A minibinder against a UPF0033 domain-containing protein

The target is a UPF0033 domain-containing protein from Emcibacteraceae, or possibly one domain of it. Its site spans helices and loops, and combines a nonpolar patch with basic and acidic side chains. Structures and outcomes alike come from computation, not from experiment.

Target sequence: MKVNNPADVAGGKSAPLDLDVRGHKCPIPILRLRRCLEGQAAGTYIRITATDPMTQIDIPHFCQQAGHMLIEQTEIGENLYFLIKKTGD

Starting binder, 66 residues: GVLDIEVYFADEDDDFYYYMVKFRDKNGRTFFFVVAVKKSNKSIYEVYPIPSYNFKYYDKYFEELQ

Predicted complex (target, then binder):
Amino acid sequence: MKVNNPADVAGGKSAPLDLDVRGHKCPIPILRLRRCLEGQAAGTYIRITATDPMTQIDIPHFCQQAGHMLIEQTEIGENLYFLIKKTGD
Amino acid sequence: GVLDIEVYFADEDDDFYYYMVKFRDKNGRTFFFVVAVKKSNKSIYEVYPIPSYNFKYYDKYFEELQ
Repeated sequence: MKVNNPADVAGGKSAPLDLDVRGHKCPIPILRLRRCLEGQAAGTYIRITATDPMTQIDIPHFCQQAGHMLIEQTEIGENLYFLIKKTGD
Repeated sequence: GVLDIEVYFADEDDDFYYYMVKFRDKNGRTFFFVVAVKKSNKSIYEVYPIPSYNFKYYDKYFEELQ
């Protein structure tokens, strides 16, 4: 059971936000991720769930260009999971 | 100048319609954009230029939209 949201990391005030972009093709996941991040403070974690295989290219590229950290990227079944930390302003 | 523009509906979510735009300039160079139109007021919210590393993917995507 995961009743404690890992968002309450000691020393950080960021909650992991869940962004579900399953069923959307690129670049829609990137546009939604960018929009999600605009409302967040630096240090916020975003967890992304996607199905378009192109996200395995586009999300890391976006993080590199925007200066955000790609913490984790995994594939489980048909779903692709990304954990990103917003950095800088 | 712009020689040619093609616009296709591509996707939507709760708040936006997404349109794919392909245009060709006078020199024959092809560019892709996605335009997000906010449903609540029908205004253009965002124009996202497609990075050049993805052009082959978007050529195929445009064929599927036609």

The binder's strands cover the target's nonpolar Pro27, Ile28, Ile30 and Leu31 and bring carboxylates to its Arg32, Arg34 and Arg35. The binder's helix meets the target's Lys25 and Cys26, along with a surface running from Asp52 to His61. Each design is made from, and compared with, the best one so far, called the reference.

The binder bearing A36S and Y58I is predicted to outperform the starting design. On the third strand, Ser36 forms a hydrogen bond to target Arg35, which alanine only grazed. In the helix, Ile58 gives up the tyrosine's packing on target Cys26 and Pro27 and its bond to the Cys26 backbone. The new bond may outweigh these losses, but neither change is tested alone. Both are carried forward.

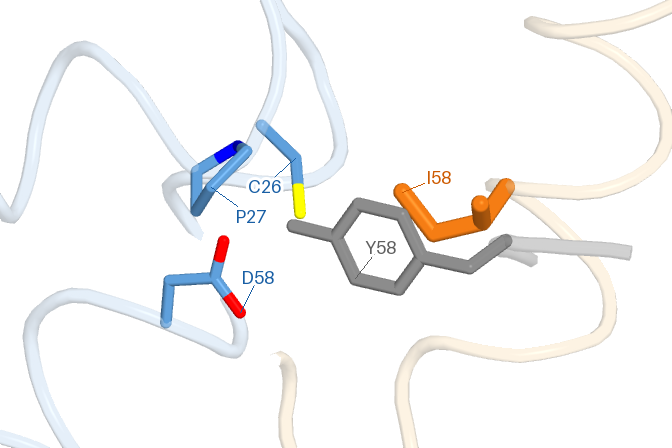
Y58I beside target Cys26, Pro27 and Asp58, with the old side chain gray, the new one orange and target residues blue. Each close-up shows one of several predicted models, with close polar atoms joined by dashes; a bond that most other predictions lack is treated as absent in the text.

With F16H and E46R, predicted binding goes down. In the reference, the binder's strands lay Phe16 against target Arg35 and pair Glu46 with both Arg34 and Arg35. The variant cannot be placed reliably, but an arginine facing two others plausibly brings repulsion. Neither change is kept.

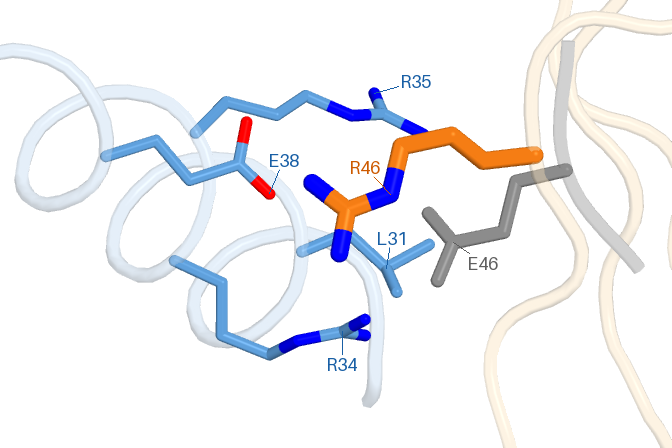
E46R, overlaid on the earlier design's pose, near target Arg34, Arg35 and Glu38.

Owing to D11R and F16E, the modelled complex weakens, and the reference stands. Asp11, on the first strand, had hydrogen-bonded to target His24 and rested against Ile28. The new contacts are uncertain, though arginine may suit this basic region poorly, and glutamate lacks the flat face that Phe16 offers target Arg35.

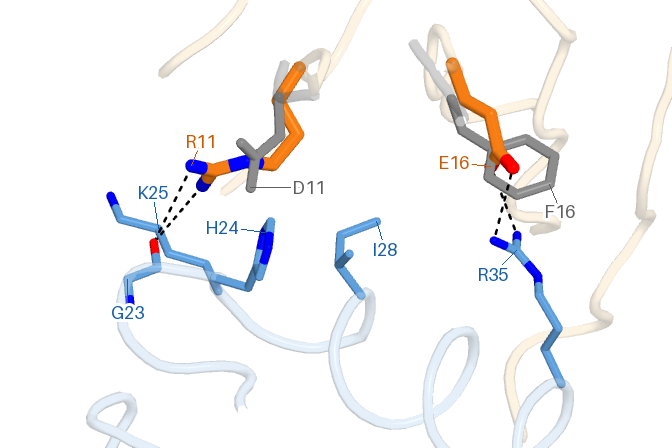
D11R and F16E with target His24, Ile28 and Arg35.

The binder bearing D11A, F16Y and Y18R falls far below the reference in the predictions and is dropped. Tyr18, on the second strand, had set its ring against target Ile28 and Leu31 while hydrogen-bonding to Arg35. No dependable pose emerges, but arginine would put like charge near Arg35, and alanine cannot reproduce the aspartate's bond to target His24.

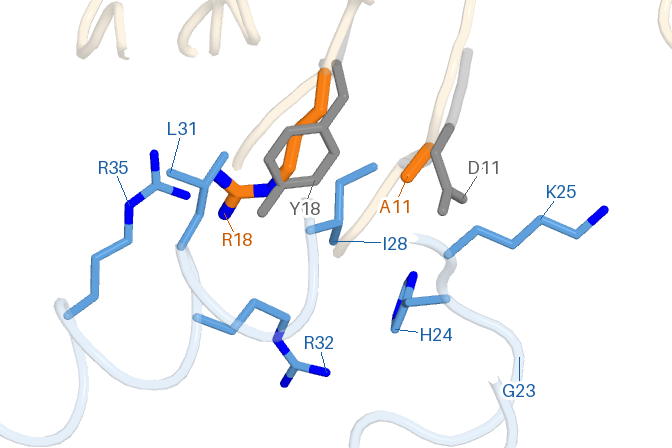
Y18R and D11A, overlaid on the earlier design's pose, near target His24, Ile28, Leu31 and Arg35.

With Y53R, predicted binding stays about level. The helix residue Tyr53 lies against target Ile57 and His61 and hydrogen-bonds to Asp58 and His61. Arginine retains the His61 contacts and forms a salt bridge with Asp58, which may offset the lost packing on Ile57. The reference keeps its tyrosine.

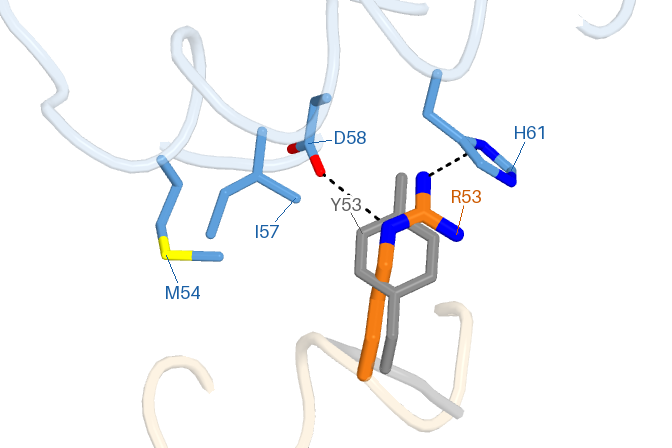
Y53R among target Met54, Ile57, Asp58 and His61.

Owing to Y61M, the modelled complex strengthens. Both side chains reach from the helix to rest against target Lys25, so the contacts do not explain the gain. Flexible methionine may fit the lysine's hydrocarbon stem better than a rigid ring does. This design becomes the reference.

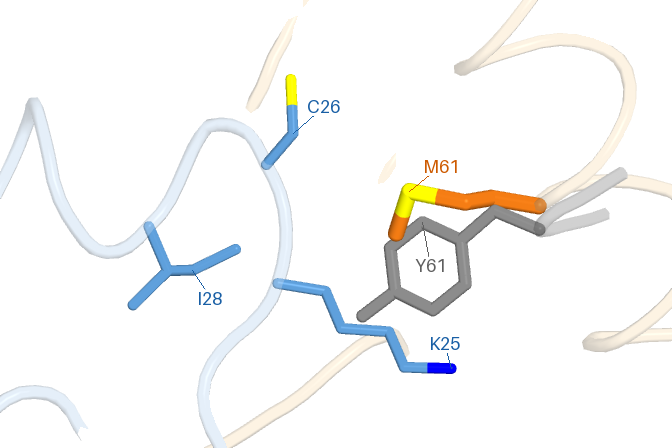
Y61M beside target Lys25, Cys26 and Ile28.

The binder bearing Y18F and E46K is predicted to underperform the reference by a wide margin. Phe18 holds none of the tyrosine's contacts steadily, and Lys46 pairs with target Glu38 instead of Arg34 and Arg35. Other contacts shift too, with binder Asp11 leaving target His24 for Arg32. The missing hydroxyl, the reversed charge or both may unsettle the sheet's fit, and neither change is kept.

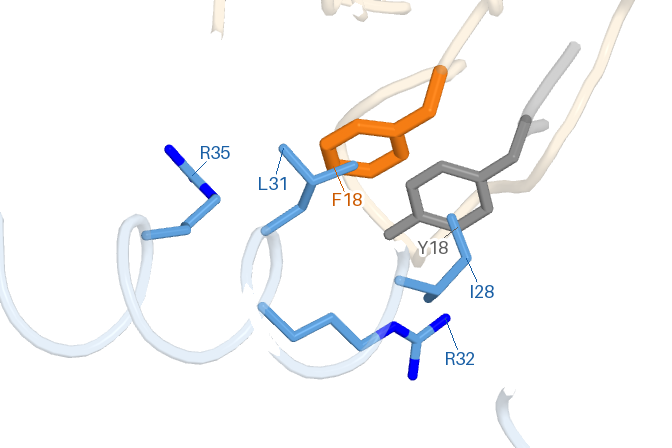
Y18F with target Ile28, Leu31, Arg32 and Arg35.

With N54L, computed binding stays roughly put. Asn54, in the binder's helix, had touched target Cys26 and hydrogen-bonded to Asp58. Leucine only brushes the target, and binder Tyr57 and Ile58 also lose their packing on Cys26. The asparagine's bond therefore seems dispensable, although the change is not adopted.

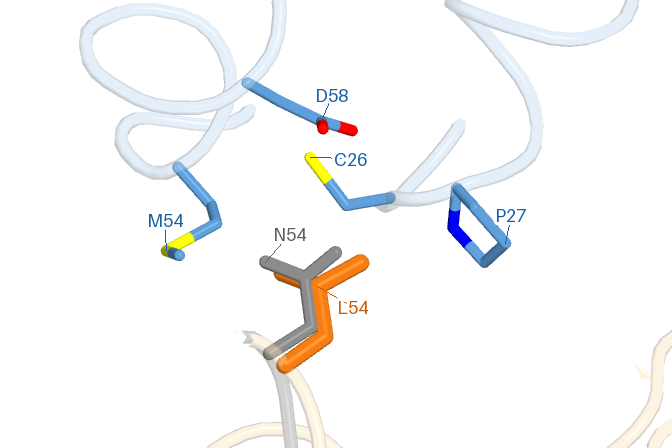
N54L near target Cys26, Pro27, Met54 and Asp58.

Owing to D11T, F16L, Y48F and E64A, the predicted complex weakens greatly, and its geometry is uncertain. Binder Glu64 has no stable contact in the reference, so the strand changes are likelier causes. They alter the groups that meet target His24 and Arg35 and remove the hydroxyl of Tyr48, which covers target Pro27 and Leu31. All are discarded.

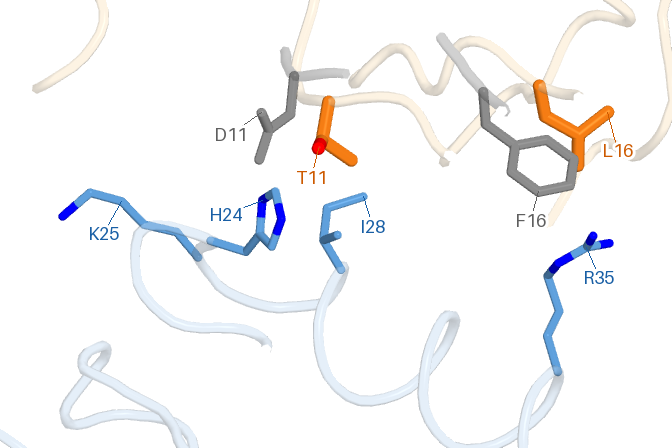
D11T and F16L with target His24, Lys25, Ile28 and Arg35.

The binder bearing E12D, D13L, Y53F and N54Q is computed to do far worse than the reference and is set aside. Leu13 cannot make the salt bridge to target Arg32, which passes to binder Asp14. Phe53 retains most of the ring's packing but loses the bond to target Asp58, and binder Ser36 releases Arg35. Gln54 still bonds to Asp58 and position 12 remains marginal, so the lost polar contacts are plausible causes.

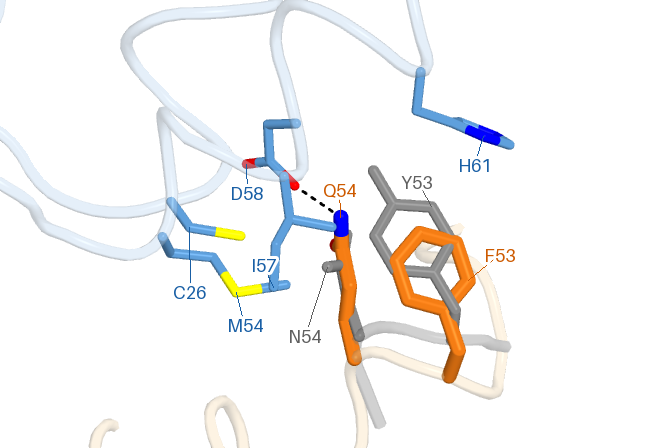
Y53F and N54Q facing target Cys26, Met54, Ile57, Asp58 and His61.

With E12D, N54H, Y57F and E64L, predicted binding drops steeply, and the reference stands. In the helix, Phe57 stays on target Met54 but loses the tyrosine's bond to Asp52 and its contact with Cys26. His54 preserves the bond to target Asp58, while positions 12 and 64 make little or no contact. The missing hydroxyl or the bulkier histidine may disturb the seating of the helix.

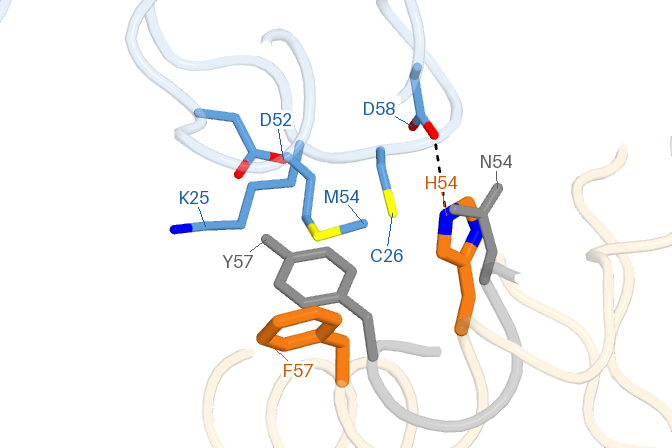
N54H and Y57F near target Cys26, Asp52, Met54 and Asp58.

Owing to M20K and Y53L, the modelled complex becomes much weaker, with no trustworthy pose. Lysine would bring a charge to the second strand where Met20 skims target Cys26 and Pro27. Leucine lacks both the broad ring of Tyr53 and its means of bonding to target Asp58. Either could be costly, and both are dropped.

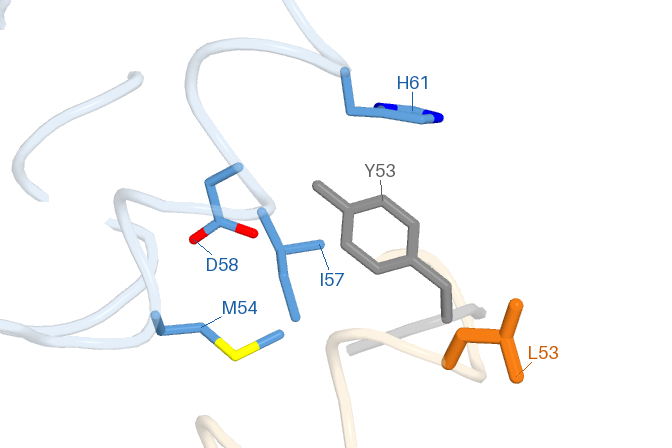
Y53L, overlaid on the earlier design's pose, with target Met54, Ile57, Asp58 and His61.

The binder bearing F9Y, I50V, N54A and K56E is predicted to outperform the reference. Val50, in a loop, meets target Pro27 more lightly than isoleucine did, and Ala54 gives up the bond to target Asp58. Positions 9 and 56 make no lasting contact. The contacts do not account for the gain, though alanine's preference for helices might contribute. All four changes enter the reference.

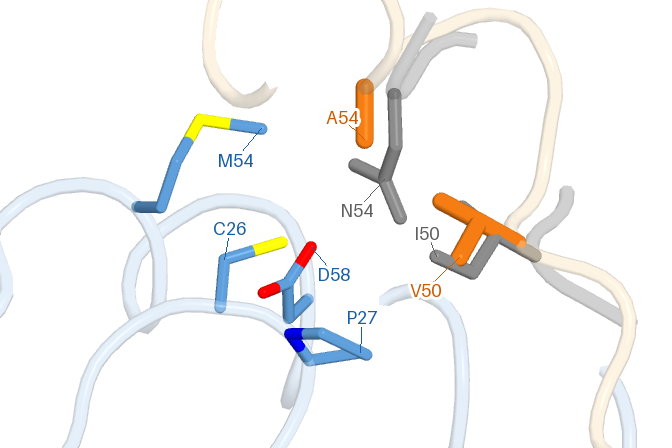
N54A and I50V near target Cys26, Pro27, Met54 and Asp58.

With V34F, Y48I, A54L and Y57R, expected binding goes down sharply. The strand residues Val34 and Tyr48 had jointly covered target Pro27 and Leu31, while binder Tyr57 lay on Cys26 and Met54 and bonded to Asp52. The variant's placement is unresolved, but reshaping both surfaces probably spoils their fit. The changes are discarded.

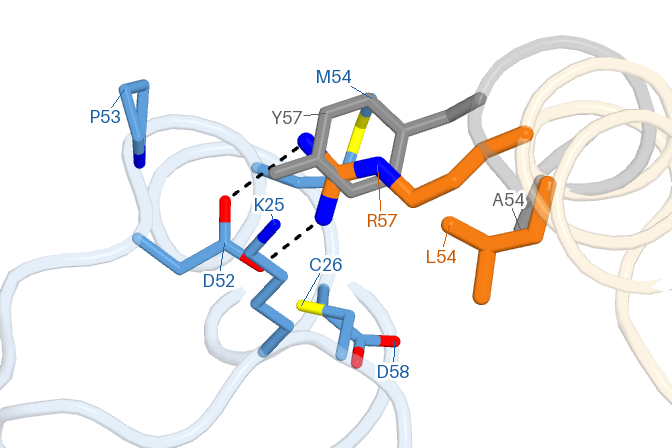
Y57R and A54L with target Cys26, Asp52, Met54 and Asp58.

After V35I, N41T and S43E, the modelled complex holds about as before. None of these strand and loop positions engages the target steadily in either form. Packing on target Ile28 passes from binder Asp11 to Val34, apparently an even trade, and the reference is unchanged.

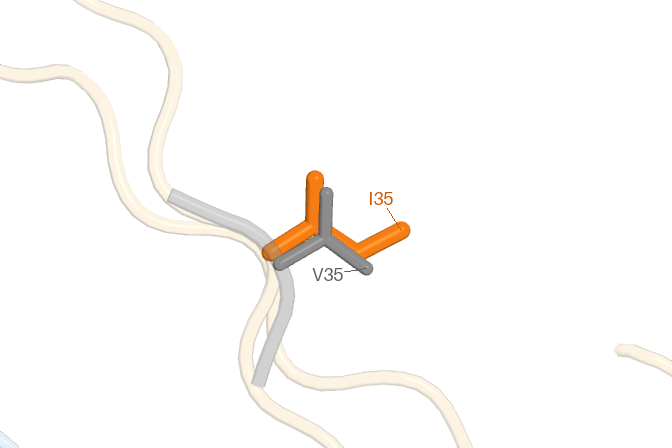
V35I, with no target residue close enough to be drawn.

The binder bearing Y53R, made this time from the current reference, underperforms it in the predictions. Arginine again pairs with target Asp58, but now has no hold on His61, and it replaces a tyrosine that packs against Met54, Ile57, Asp58 and His61. The salt bridge alone seems too little compensation, which would reconcile this loss with the earlier tie. Tyr53 stays.

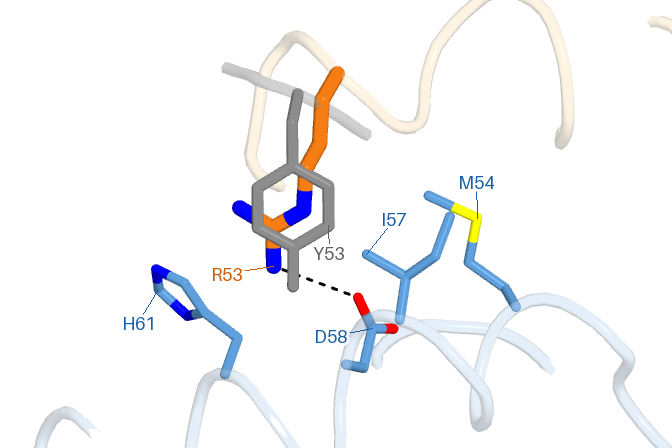
Y53R beside target Met54, Ile57, Asp58 and His61.

With Y18K, predicted binding goes down. Lysine scarcely reaches target Ile28 and loses the tyrosine's contacts with Leu31 and Arg35. Nearby, binder Asp13 switches from target Arg32 to Arg35, and Ser36 loses its bond. This single change suggests that the spot suits a ring with a polar tip better than a flexible cation, and Tyr18 is retained.

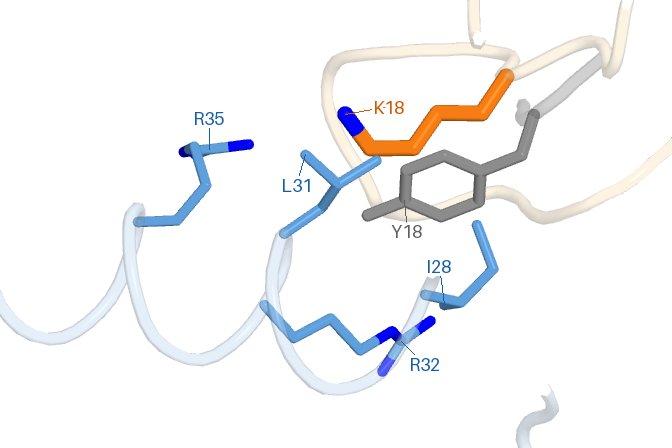
Y18K with target Ile28, Leu31, Arg32 and Arg35.

Owing to F33L, N41T and E46D, the modelled complex strengthens. On the fourth strand, the shorter Asp46 pairs with target Arg34 alone. Target Arg35 gains a salt bridge from binder Asp13 while losing its bond to Ser36, and binder Tyr48 gains packing on Ile30. The charges may be better shared this way, but positions 33 and 41, which make no steady contact, could act indirectly. All three changes are kept.

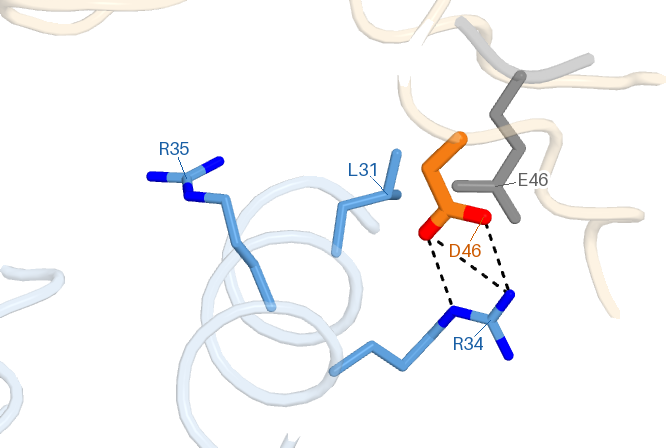
E46D near target Leu31, Arg34 and Arg35.

This last design is the best overall, with a confidently modelled interface, and is predicted to be far better than the start. It carries F9Y, F33L, A36S, N41T, E46D, I50V, N54A, K56E, Y58I and Y61M.

Final sequence: GVLDIEVYYADEDDDFYYYMVKFRDKNGRTFFLVVSVKKSTKSIYDVYPVPSYAFEYIDKMFEELQ

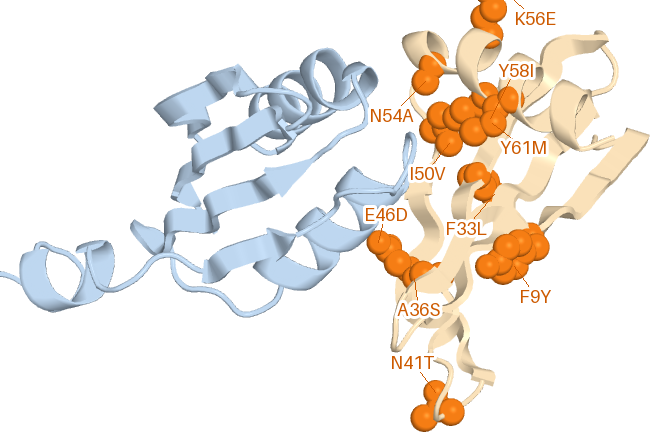
The whole final complex, with the target pale blue, the binder pale orange and side chains that differ from the start as orange spheres.

The predictions favor a binder that covers the target's nonpolar patch and meets its arginines with acids. On the binder's sheet, Tyr18, Val34 and Tyr48 together cover target Pro27, Ile28, Ile30 and Leu31, while the rings of Phe16 and Tyr45 lie against Arg35. Binder Asp13 pairs with target Arg32 and Arg35, Asp46 pairs with Arg34, and Asp11 bonds to His24. On the helix, the favored residues are tyrosine at 53 for the surface around target Asp58 and His61, tyrosine at 57 for Cys26 and Met54, and methionine at 61 for Lys25. Binder position 54 can be small and needs no hydrogen bond.

Single changes support Tyr18, Tyr53 and Met61, whereas the other preferences rest on grouped changes or modelled contacts. The predictions disfavor positive charge at binder positions 11, 18 and 46, which face the basic part of the site. They also disfavor designs that trade interface tyrosines for phenylalanine or aliphatic residues at 18, 48, 53 or 57, although those substitutions always come with others.